# A Nanobody on the Helical Face of an Anti-Sigma Factor Antagonist, Replacement by Replacement

The surface covered here is a greasy patch with a charged rim. Leucines, an isoleucine and a phenylalanine lie exposed on and between helices, and lysines and an arginine stand around them. A binder must therefore do two jobs at once: cover the nonpolar ground and answer the positive charges.

The target is a bacterial anti-sigma factor antagonist, a protein that frees a sigma factor by engaging the anti-sigma factor that holds it. The binder is a nanobody, a single antibody domain that makes contact mostly through three loops, CDR1, CDR2 and CDR3. Structures and binding effects alike are model predictions here, not experimental findings.

Target sequence: MEIQEKKINDIVVLRLSGRIDAFTSEKLEEEINSIMNTGQTKFIVNFEDVNYISSSGLRVFLGAYKTLLQNKGVLRFSAMPDPVLKIFALAGFDKIFGIYPTDQKAIEDFEEPAPHRRTG

Starting nanobody sequence: QVQLQESGGGLVQAGGSLRLSCAASGQTSSIDAMGWFRQAPGKEREFVALIFSDDGTTYYADSVQGRFTISRDNAETTVYLQMNSLKPEDTAVYYCAAIVLDASDDDGASAYWGQGTQVTVSS

This is the structural model for those sequences.
């Protein structure tokens, strides 16, 4: 399992690849916590190359989501393959989290300027 | 195995308040979060509010932020949804949910659902 980090303005984009299981979830949690500890509060996790996620992996993201809520941050997911989306749906995560077709869509949906309402 | 029972739904005028309750029984120590979802006629079930079991952190859908409050009792077996400043668009069947993420590898990601309680907000 591989993690690639990229920043777009104040947004951290994490591109994950491979399997997220009990063995890889511990390292994933450590990497995410490390980045959050630098004060970053806006995250997109790109799932395009993720082919599997376990309950341990879901718990890592639930924990990260809670931490970001406490710090007035945001966690979004992008490019989620249908098999992974089905796993999210078993835990109700598809109804709880913002899941977007692309990184760009997830970026566009961050808070808009106050004078205009989002029309999309 | 988790069993959920909602109560507190009813008919209320716009601007009014209701308090929903959800009692959990069974293997309640395995619950990672509890929350509320709702489904209006002809629409998909949507998220309303969540409370995390470990420290009581809360999360709300944008449409209810500032109007609804999720809370729990000290035993953490009953979750409440206080709904204030109700609007006709809040009319829905409200479902309690419990999210269980089994610590075992690859198994046990489940949401358990109650039977639902009707909330109707009239103009």
């Amino acid at each position: 399992m591989e993690i690639q980090e990229k920043k777009i303005n104040d947004i951290v984009v994490l591109r994950l690849s491979g399997r997220i299981d009990a063995f890889t979830s511990e390292k994933l949690e450590e990497e995410i916590n490390s980045i959050m500890n630098t004060g970053q509060t806006k995250f997109i996790v790109n799932f395009e190359d993720v082919n599997y996620i376990s309950s341990s992996g879901l718990r890592v993201f639930l924990g990260a989501y809670k931490t970001l809520l406490q710090n007035k941050g945001v966690l979004r997911f992008s490019a989620m393959p249908d098999p992974v989306l089905k796993i999210f749906a078993l835990a109700g995560f598809d109804k709880i989290f913002g899941i977007y077709p692309t990184d760009q869509k997830a970026i566009e949906d961050f808070e808009e300027p106050a004078p205009h309402r989002r029309t999309g | 195995q988790v069993q959920l029972q909602e109560s507190g739904g009813g008919l209320v005028q716009a601007g009014g308040s209701l308090r929903l309750s959800c009692a959990a029984s069974g293997q309640t120590s395995s619950i990672d979060a509890m929350g509320w979802f709702r489904q209006a006629p002809g629409k998909e079930r949507e998220f309303v509010a969540l409370i995390f079991s470990d420290d009581g952190t809360t999360y709300y859908a944008d449409s209810v932020q500032g109007r609804f409050t999720i809370s729990r009792d000290n035993a953490e077996t009953t979750v409440y949804l206080q709904m204030n400043s109700l609007k006709p668009e809040d009319t829905a069947v409200y479902y309690c949910a419990a999210i269980v993420l089994d610590a075992s590898d690859d198994d046990g990601a489940s949401a358990y659902w109650g039977q639902g309680t009707q909330v109707t907000v009239s103009s």

Residues are numbered sequentially along each chain, not by an antibody scheme. In the starting model, binder D32 (CDR1) pairs with target R59, while binder D54 and D55 (CDR2) pair with target K66. Binder F52 (CDR2) lies against target L62 and K66. From CDR3, I99 touches target F93, L101 covers target L58, R59 and L62, and A111 sits close to target A91. Each step below is compared with the best design so far.

## I99V with A109V

This step makes two replacements in CDR3, I99V and A109V. Benchmarked against the best design so far, the double variant ranks lower for predicted binding, so the starting design stays in place.

Before the change, binder I99 rests against target F93, and A109 only grazes its surroundings. Afterward V99 touches target A91 instead, while V109 makes fuller contact with target S55, L58, L90 and A91. The added contact at 109 does not rescue the ranking. Valine is smaller than isoleucine, so lost reach at 99 may contribute, but the pair was not separated.

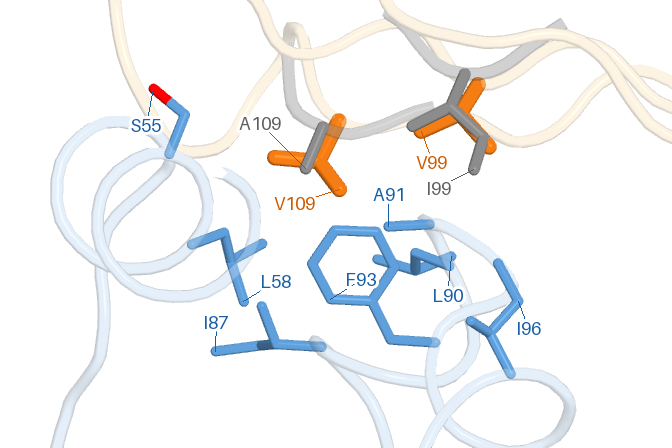
Close-up of I99V and A109V, with the old side chains gray, the new ones orange and target residues S55, L58, I87, L90, A91, F93 and I96 blue. The close-ups each come from a single predicted structure, whose polar contacts are dashed; the text goes by what most predictions agree on, which may be fewer bonds.

## D54W

Here CDR2 residue D54 becomes tryptophan. With D54W, predicted binding deteriorates sharply versus the best design so far, and the replacement is dropped.

In the current design, the negative charge of binder D54 forms a salt bridge with the positive charge of target K66. Tryptophan is large and uncharged, so it cannot keep that pairing, which probably matters here. The model does not settle on a reliable placement for the variant, so no new contacts can be read from it.

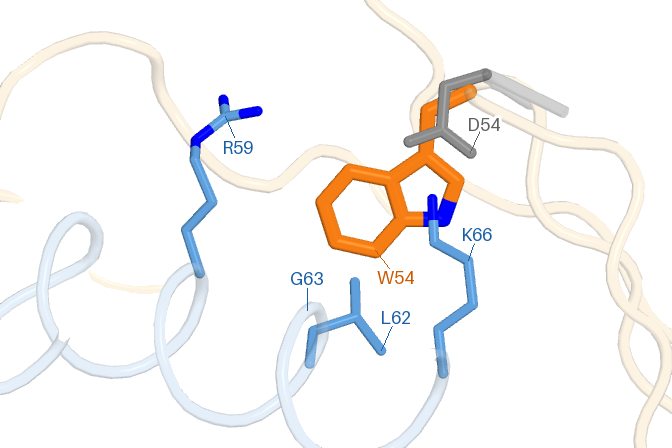
Close-up of D54W, laid onto the earlier design's pose, near target residues R59, L62, G63 and K66.

## A33V with F52W

Two replacements come together: A33V in CDR1 and F52W in CDR2. In summary, the pair is a predicted improvement, and both are carried forward.

Binder A33 has no lasting contact with the target, whereas V33 reaches target L62. Binder F52 already covers target L62 and K66; W52 spreads further, to target Y65 and L69 as well. There are losses elsewhere: binder E44 gives up its salt bridge with target K95, F47 its contact with target I96, and Y59 its hydrogen bond to target Y65. A likely reason for the net gain is the larger nonpolar surface offered to this greasy patch, though the step cannot divide the credit between V33 and W52.

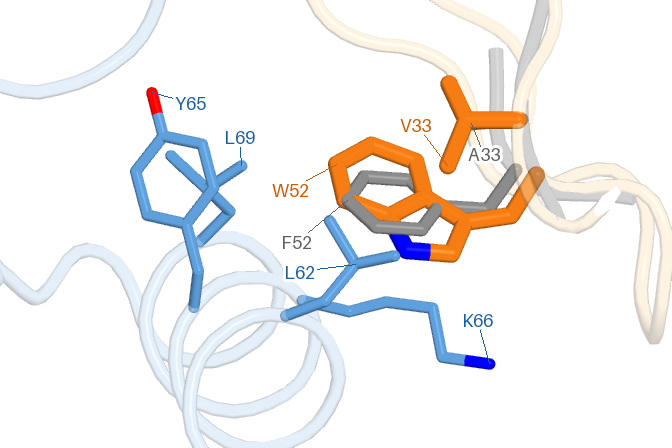
Close-up of A33V and F52W beside target residues L62, Y65, K66 and L69.

## S53G

Next to the new tryptophan, CDR2 residue S53 becomes glycine. With S53G, the interaction is predicted to be essentially undisturbed, and the best design so far is kept as it is.

Neither the serine nor the glycine has a steady contact with the target. Removing a side chain that was not touching anything would be expected to cost little, and the ranking agrees.

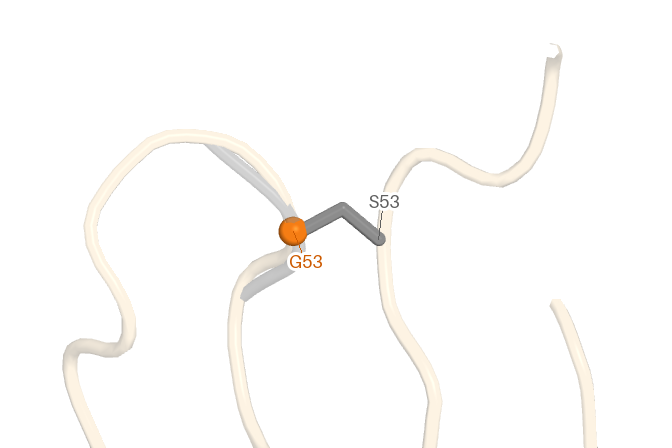
Close-up of S53G, where no target residue is close enough to be drawn.

## D54Y with L101Y, D102T and D106F

This step changes CDR2 at D54Y and CDR3 at L101Y, D102T and D106F. Set against the best design so far, the variant is predicted to be a far weaker binder of the target, and none of the replacements is kept.

All four positions are in use beforehand. Binder D54 pairs with target K66. Binder L101 covers target L58, R59, L62 and F93, and its backbone hydrogen-bonds to R59. The backbone of binder D102 bonds to target S55, and D106 touches target S54 while bonding backbone to backbone with S55. No dependable pose emerges for the variant. Loss of the negative charge at 54 is a plausible contributor, but the others cannot be judged from this combination.

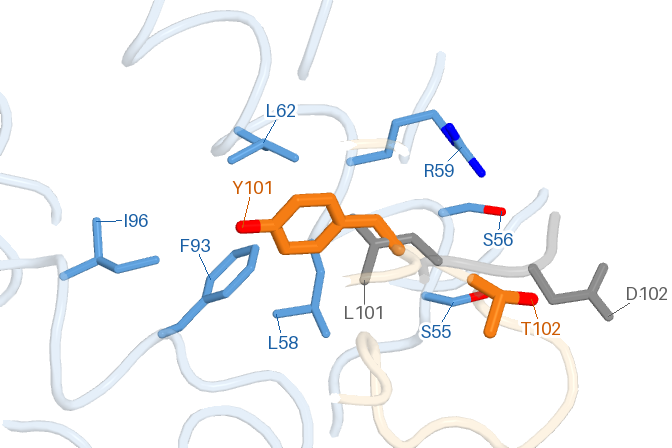
Close-up of L101Y and D102T, laid onto the earlier design's pose, near target residues S55, S56, L58, R59, L62, F93 and I96.

## Y59N with I99R

The replacements are Y59N, at the end of CDR2, and I99R, at the start of CDR3. For this pair the predicted change in binding is a large decrease, and the best design so far stands.

Binder Y59 lies against target Y65 and L69. Binder I99 now makes only light contact with target A91, F93 and I96, yet its surroundings are still nonpolar. Putting a charged arginine there is a probable mismatch. Asparagine also offers less surface than tyrosine, and since the model gives no trustworthy pose, the two effects stay tangled.

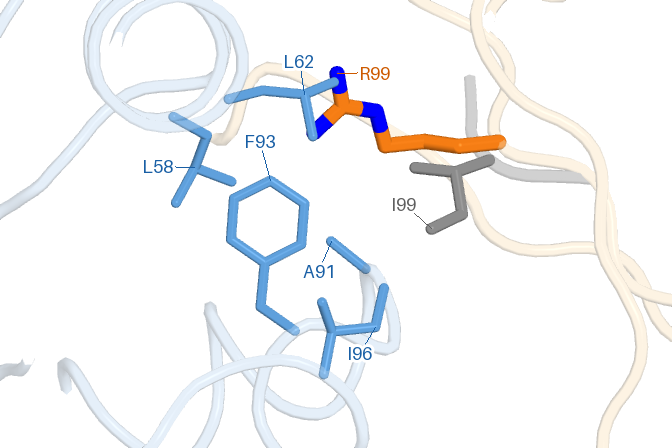
Close-up of I99R, laid onto the earlier design's pose, near target residues L58, L62, A91, F93 and I96.

## S110Y

Late in CDR3, S110 becomes tyrosine. Benchmarked against the best design so far, the S110Y variant ranks higher for predicted binding, and Y110 is carried forward.

The original serine makes only marginal contact with target L90 and A91. Tyrosine settles firmly against L90. The likely reason is size: a longer, aromatic side chain can cover nonpolar surface that serine leaves open.

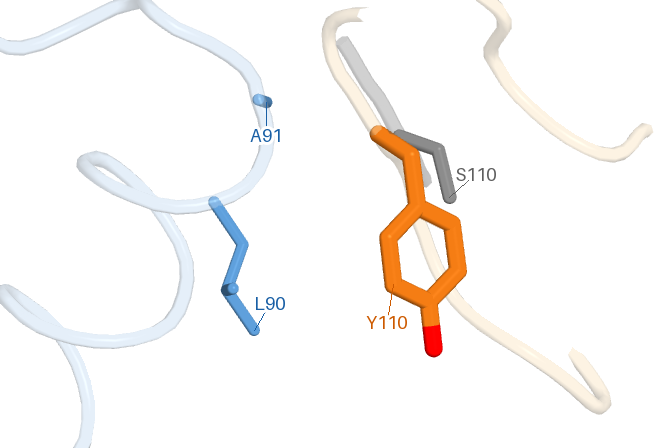
Close-up of S110Y beside target residues L90 and A91.

## G56D with T57S

Two neighbors in CDR2 change, G56D and T57S. Predicted binding holds steady versus the best design so far, so neither replacement is adopted.

Position 56 has no steady target contact with either residue. At 57, both threonine and serine touch target K66 and hydrogen-bond to target Q70, although serine gives up some contact with Q70. Both side chains carry a hydroxyl group, which may be why the exchange is so quiet.

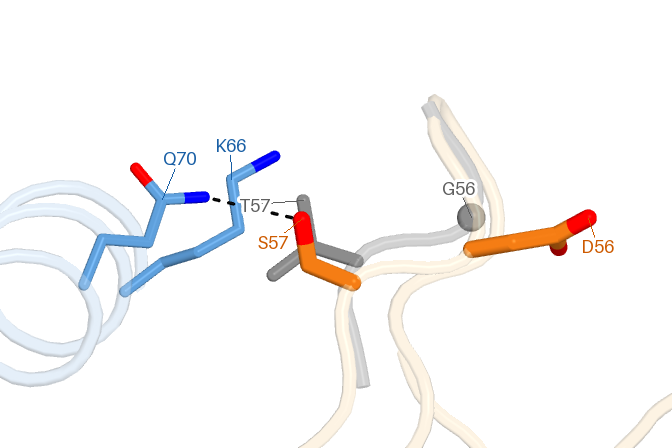
Close-up of G56D and T57S beside target residues K66 and Q70.

## A111Y

At the end of CDR3, A111 becomes tyrosine. In summary, A111Y is a large predicted setback, and the alanine stays.

Binder A111 sits against target A91, and its backbone bonds to the backbone of target L90. That is a close approach, and a bulky tyrosine probably does not fit where the small alanine does. The model finds no convincing placement for the variant, so the clash remains an inference.

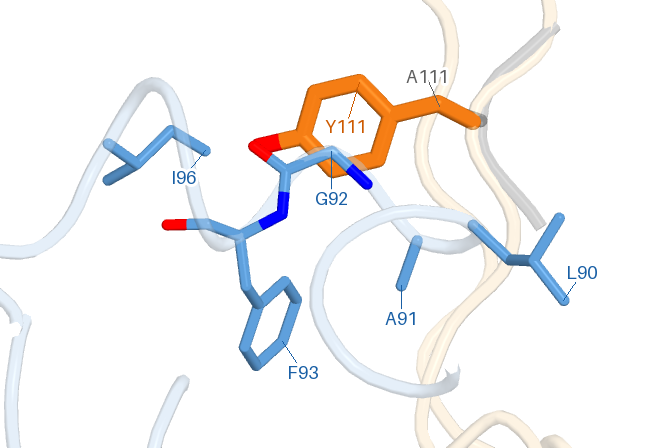
Close-up of A111Y, laid onto the earlier design's pose, near target residues L90, A91, G92, F93 and I96.

## S53G with G56D

S53G returns, this time joined by G56D, both in CDR2. With the two together, the interaction is predicted to be about as strong as before, and the best design so far is unchanged.

Neither position gains a steady target contact. The backbone hydrogen bond from binder D102 to target S55 disappears from the model, yet the ranking barely moves. These two positions appear to lie outside the working interface.

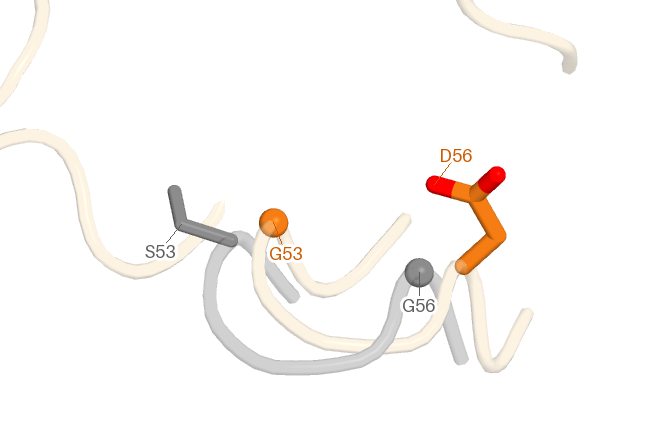
Close-up of S53G and G56D, where no target residue is close enough to be drawn.

## D54E with D55I, L101Y and Y110K

This step combines D54E and D55I in CDR2 with L101Y and Y110K in CDR3. Set against the best design so far, the variant is predicted to be a much weaker binder of the target, and it is set aside.

Binder D54 and D55 both pair with target K66, L101 covers target L58, R59 and L62, and Y110 lies against target L90. Glutamate keeps the negative charge at 54, but isoleucine removes it at 55, a probable cost beside a lysine. Without a reliable pose, the shares of the four replacements cannot be told apart.

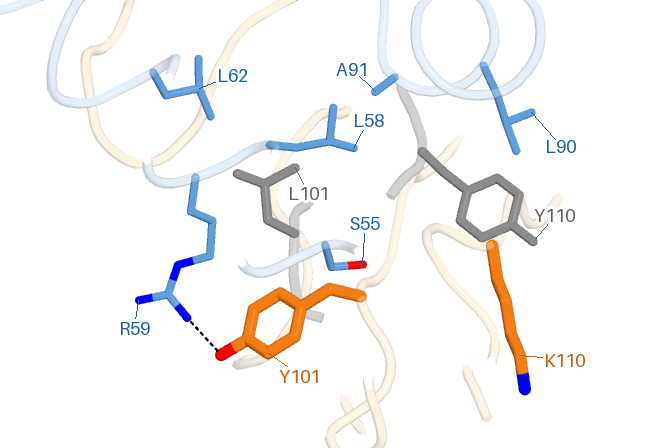
Close-up of L101Y and Y110K near target residues S55, L58, R59, L62, L90 and A91.

## D32E with Y110R

The replacements are D32E in CDR1 and Y110R in CDR3. For this pair the predicted change in binding is close to none, and the best design so far is retained.

Binder E32 keeps the salt bridge to target R59 that D32 makes, as expected when one acid replaces another. Arginine at 110 has only slight contact with target L90 and A91, less than tyrosine has with L90. The contacts do not explain why that loss goes unpunished.

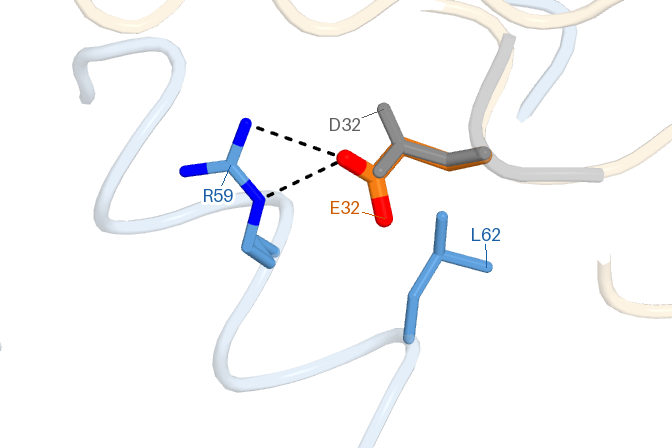
Close-up of D32E beside target residues R59 and L62.

## W52E

In CDR2, W52 becomes glutamate. Benchmarked against the best design so far, the W52E variant ranks lower for predicted binding, and the tryptophan stays.

Binder W52 covers target L62, Y65 and K66. Glutamate trades that for a salt bridge with K66, and binder Y59 moves into contact with L62 and K66. In exchange, V33 loses L62, D54 loses its own salt bridge with K66, and T57 loses its hydrogen bond to Q70. The likely lesson is that another charge beside an already paired lysine does not replace broad aromatic cover.

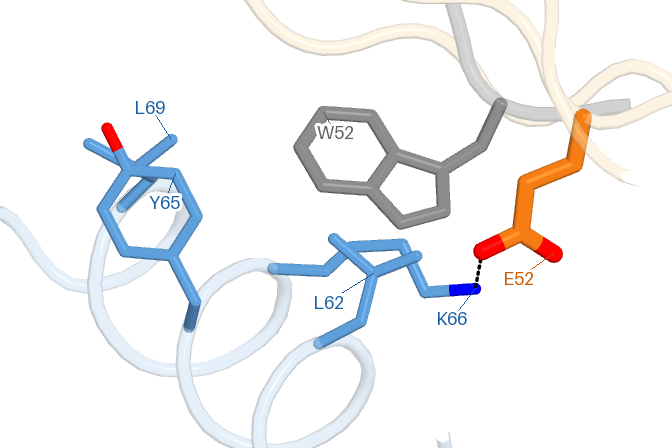
Close-up of W52E beside target residues L62, Y65, K66 and L69.

## D55Y

Also in CDR2, D55 becomes tyrosine. With D55Y, predicted binding falls steeply versus the best design so far, and the aspartate is kept.

Binder D55 forms a salt bridge with target K66. Tyrosine is neutral at ordinary pH and cannot supply that charge, the most likely reason for the drop. The model yields no trustworthy pose, so any new contacts are unknown.

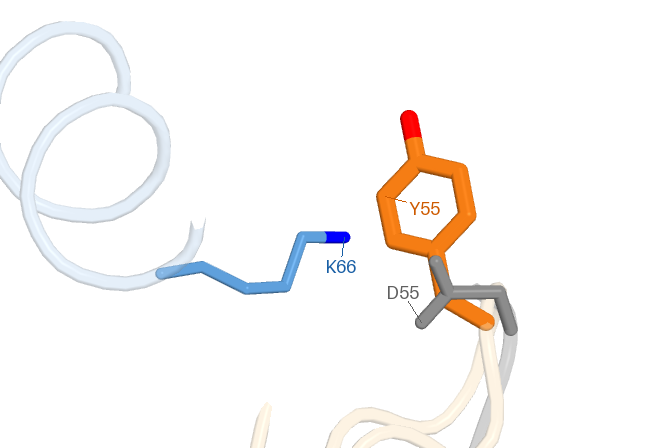
Close-up of D55Y, laid onto the earlier design's pose, near target residue K66.

## I99F

CDR3 residue I99 becomes phenylalanine. In summary, I99F is a predicted setback, and isoleucine remains.

The isoleucine makes light contact with target A91, F93 and I96. Phenylalanine presses against target G92 and I96, but its neighbors lose ground: binder F37 and L50 both let go of I96, and A111 lets go of A91. The larger ring is probably too bulky to be accommodated without disturbing the contacts around it.

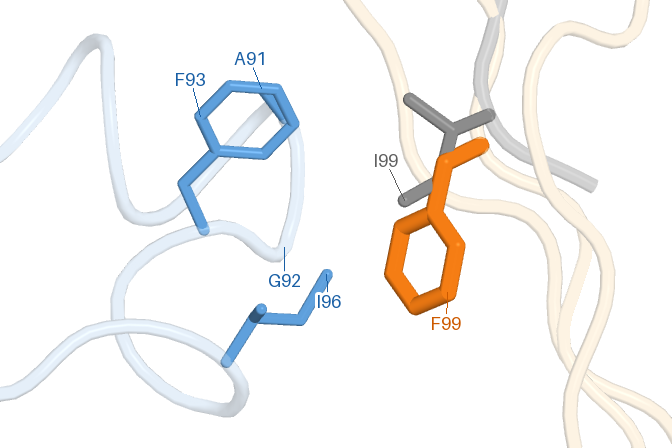
Close-up of I99F beside target residues A91, G92, F93 and I96.

## T28I with G56D, T57S and D107G

This step joins T28I in CDR1, G56D and T57S in CDR2, and D107G in CDR3. With all four, the interaction is predicted to be reinforced, and they are carried forward together.

Positions 28, 56 and 107 have no steady target contact before or after. Binder S57 keeps the touch on target K66 and the hydrogen bond to Q70. G56D with T57S ranks level when tried alone on this same background, so the gain probably involves T28I, D107G or both. The contacts do not show how.

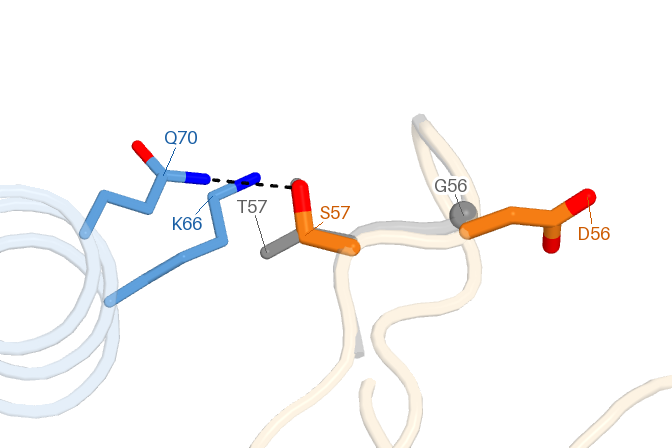
Close-up of G56D and T57S beside target residues K66 and Q70.

## The best design overall

The last variant is the best overall, and it is predicted to bind far better than the starting design. It carries T28I, A33V, F52W, G56D, T57S, D107G and S110Y.

Final nanobody sequence: QVQLQESGGGLVQAGGSLRLSCAASGQISSIDVMGWFRQAPGKEREFVALIWSDDDSTYYADSVQGRFTISRDNAETTVYLQMNSLKPEDTAVYYCAAIVLDASDDGGAYAYWGQGTQVTVSS

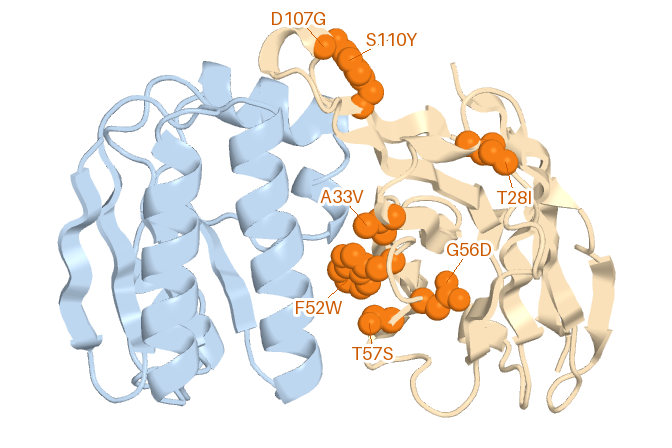
The whole final complex, with the target pale blue, the binder pale orange and the side chains that differ from the start shown as orange spheres.

## What this target wants from a binder

The predictions favor negative charge opposite target K66. Binder D54 and D55 both pair with it, and D54W and D55Y, each tried alone, rank far lower. Whether glutamate could serve at 54 is open, because it was tried only among other replacements. At 32, an acid facing target R59 seems to be what counts: aspartate and glutamate rank level, though the latter came with Y110R.

Over the nonpolar ground around target L62 and Y65, the predictions favor a broad aromatic at 52. Tryptophan arrives with V33 in an improved design, and replacing it with glutamate costs binding. Position 99 favors isoleucine: phenylalanine ranks lower alone, while valine and arginine rank lower in pairs that leave their own shares uncertain. L101 covers target L58 and R59 in the final model, but its tyrosine variants came only in combinations.

Near target L90 and A91, size must suit the spot. Position 111 favors a small alanine, and tyrosine there is heavily penalized. Position 110 gains from tyrosine over serine, though arginine, tried with D32E, holds level, so an aromatic may not be essential. At 57, a small hydroxyl side chain keeps the hydrogen bond to target Q70.

Positions 53 and 56 make no steady contact and tolerate the changes tried, so they offer freedom rather than grip. The final gain linked to positions 28 and 107 is a reminder that predicted binding can shift without a visible contact to explain it. What the predictions advise against is removing the acids facing K66, crowding position 111, or trading the aromatic cover at 52 for charge.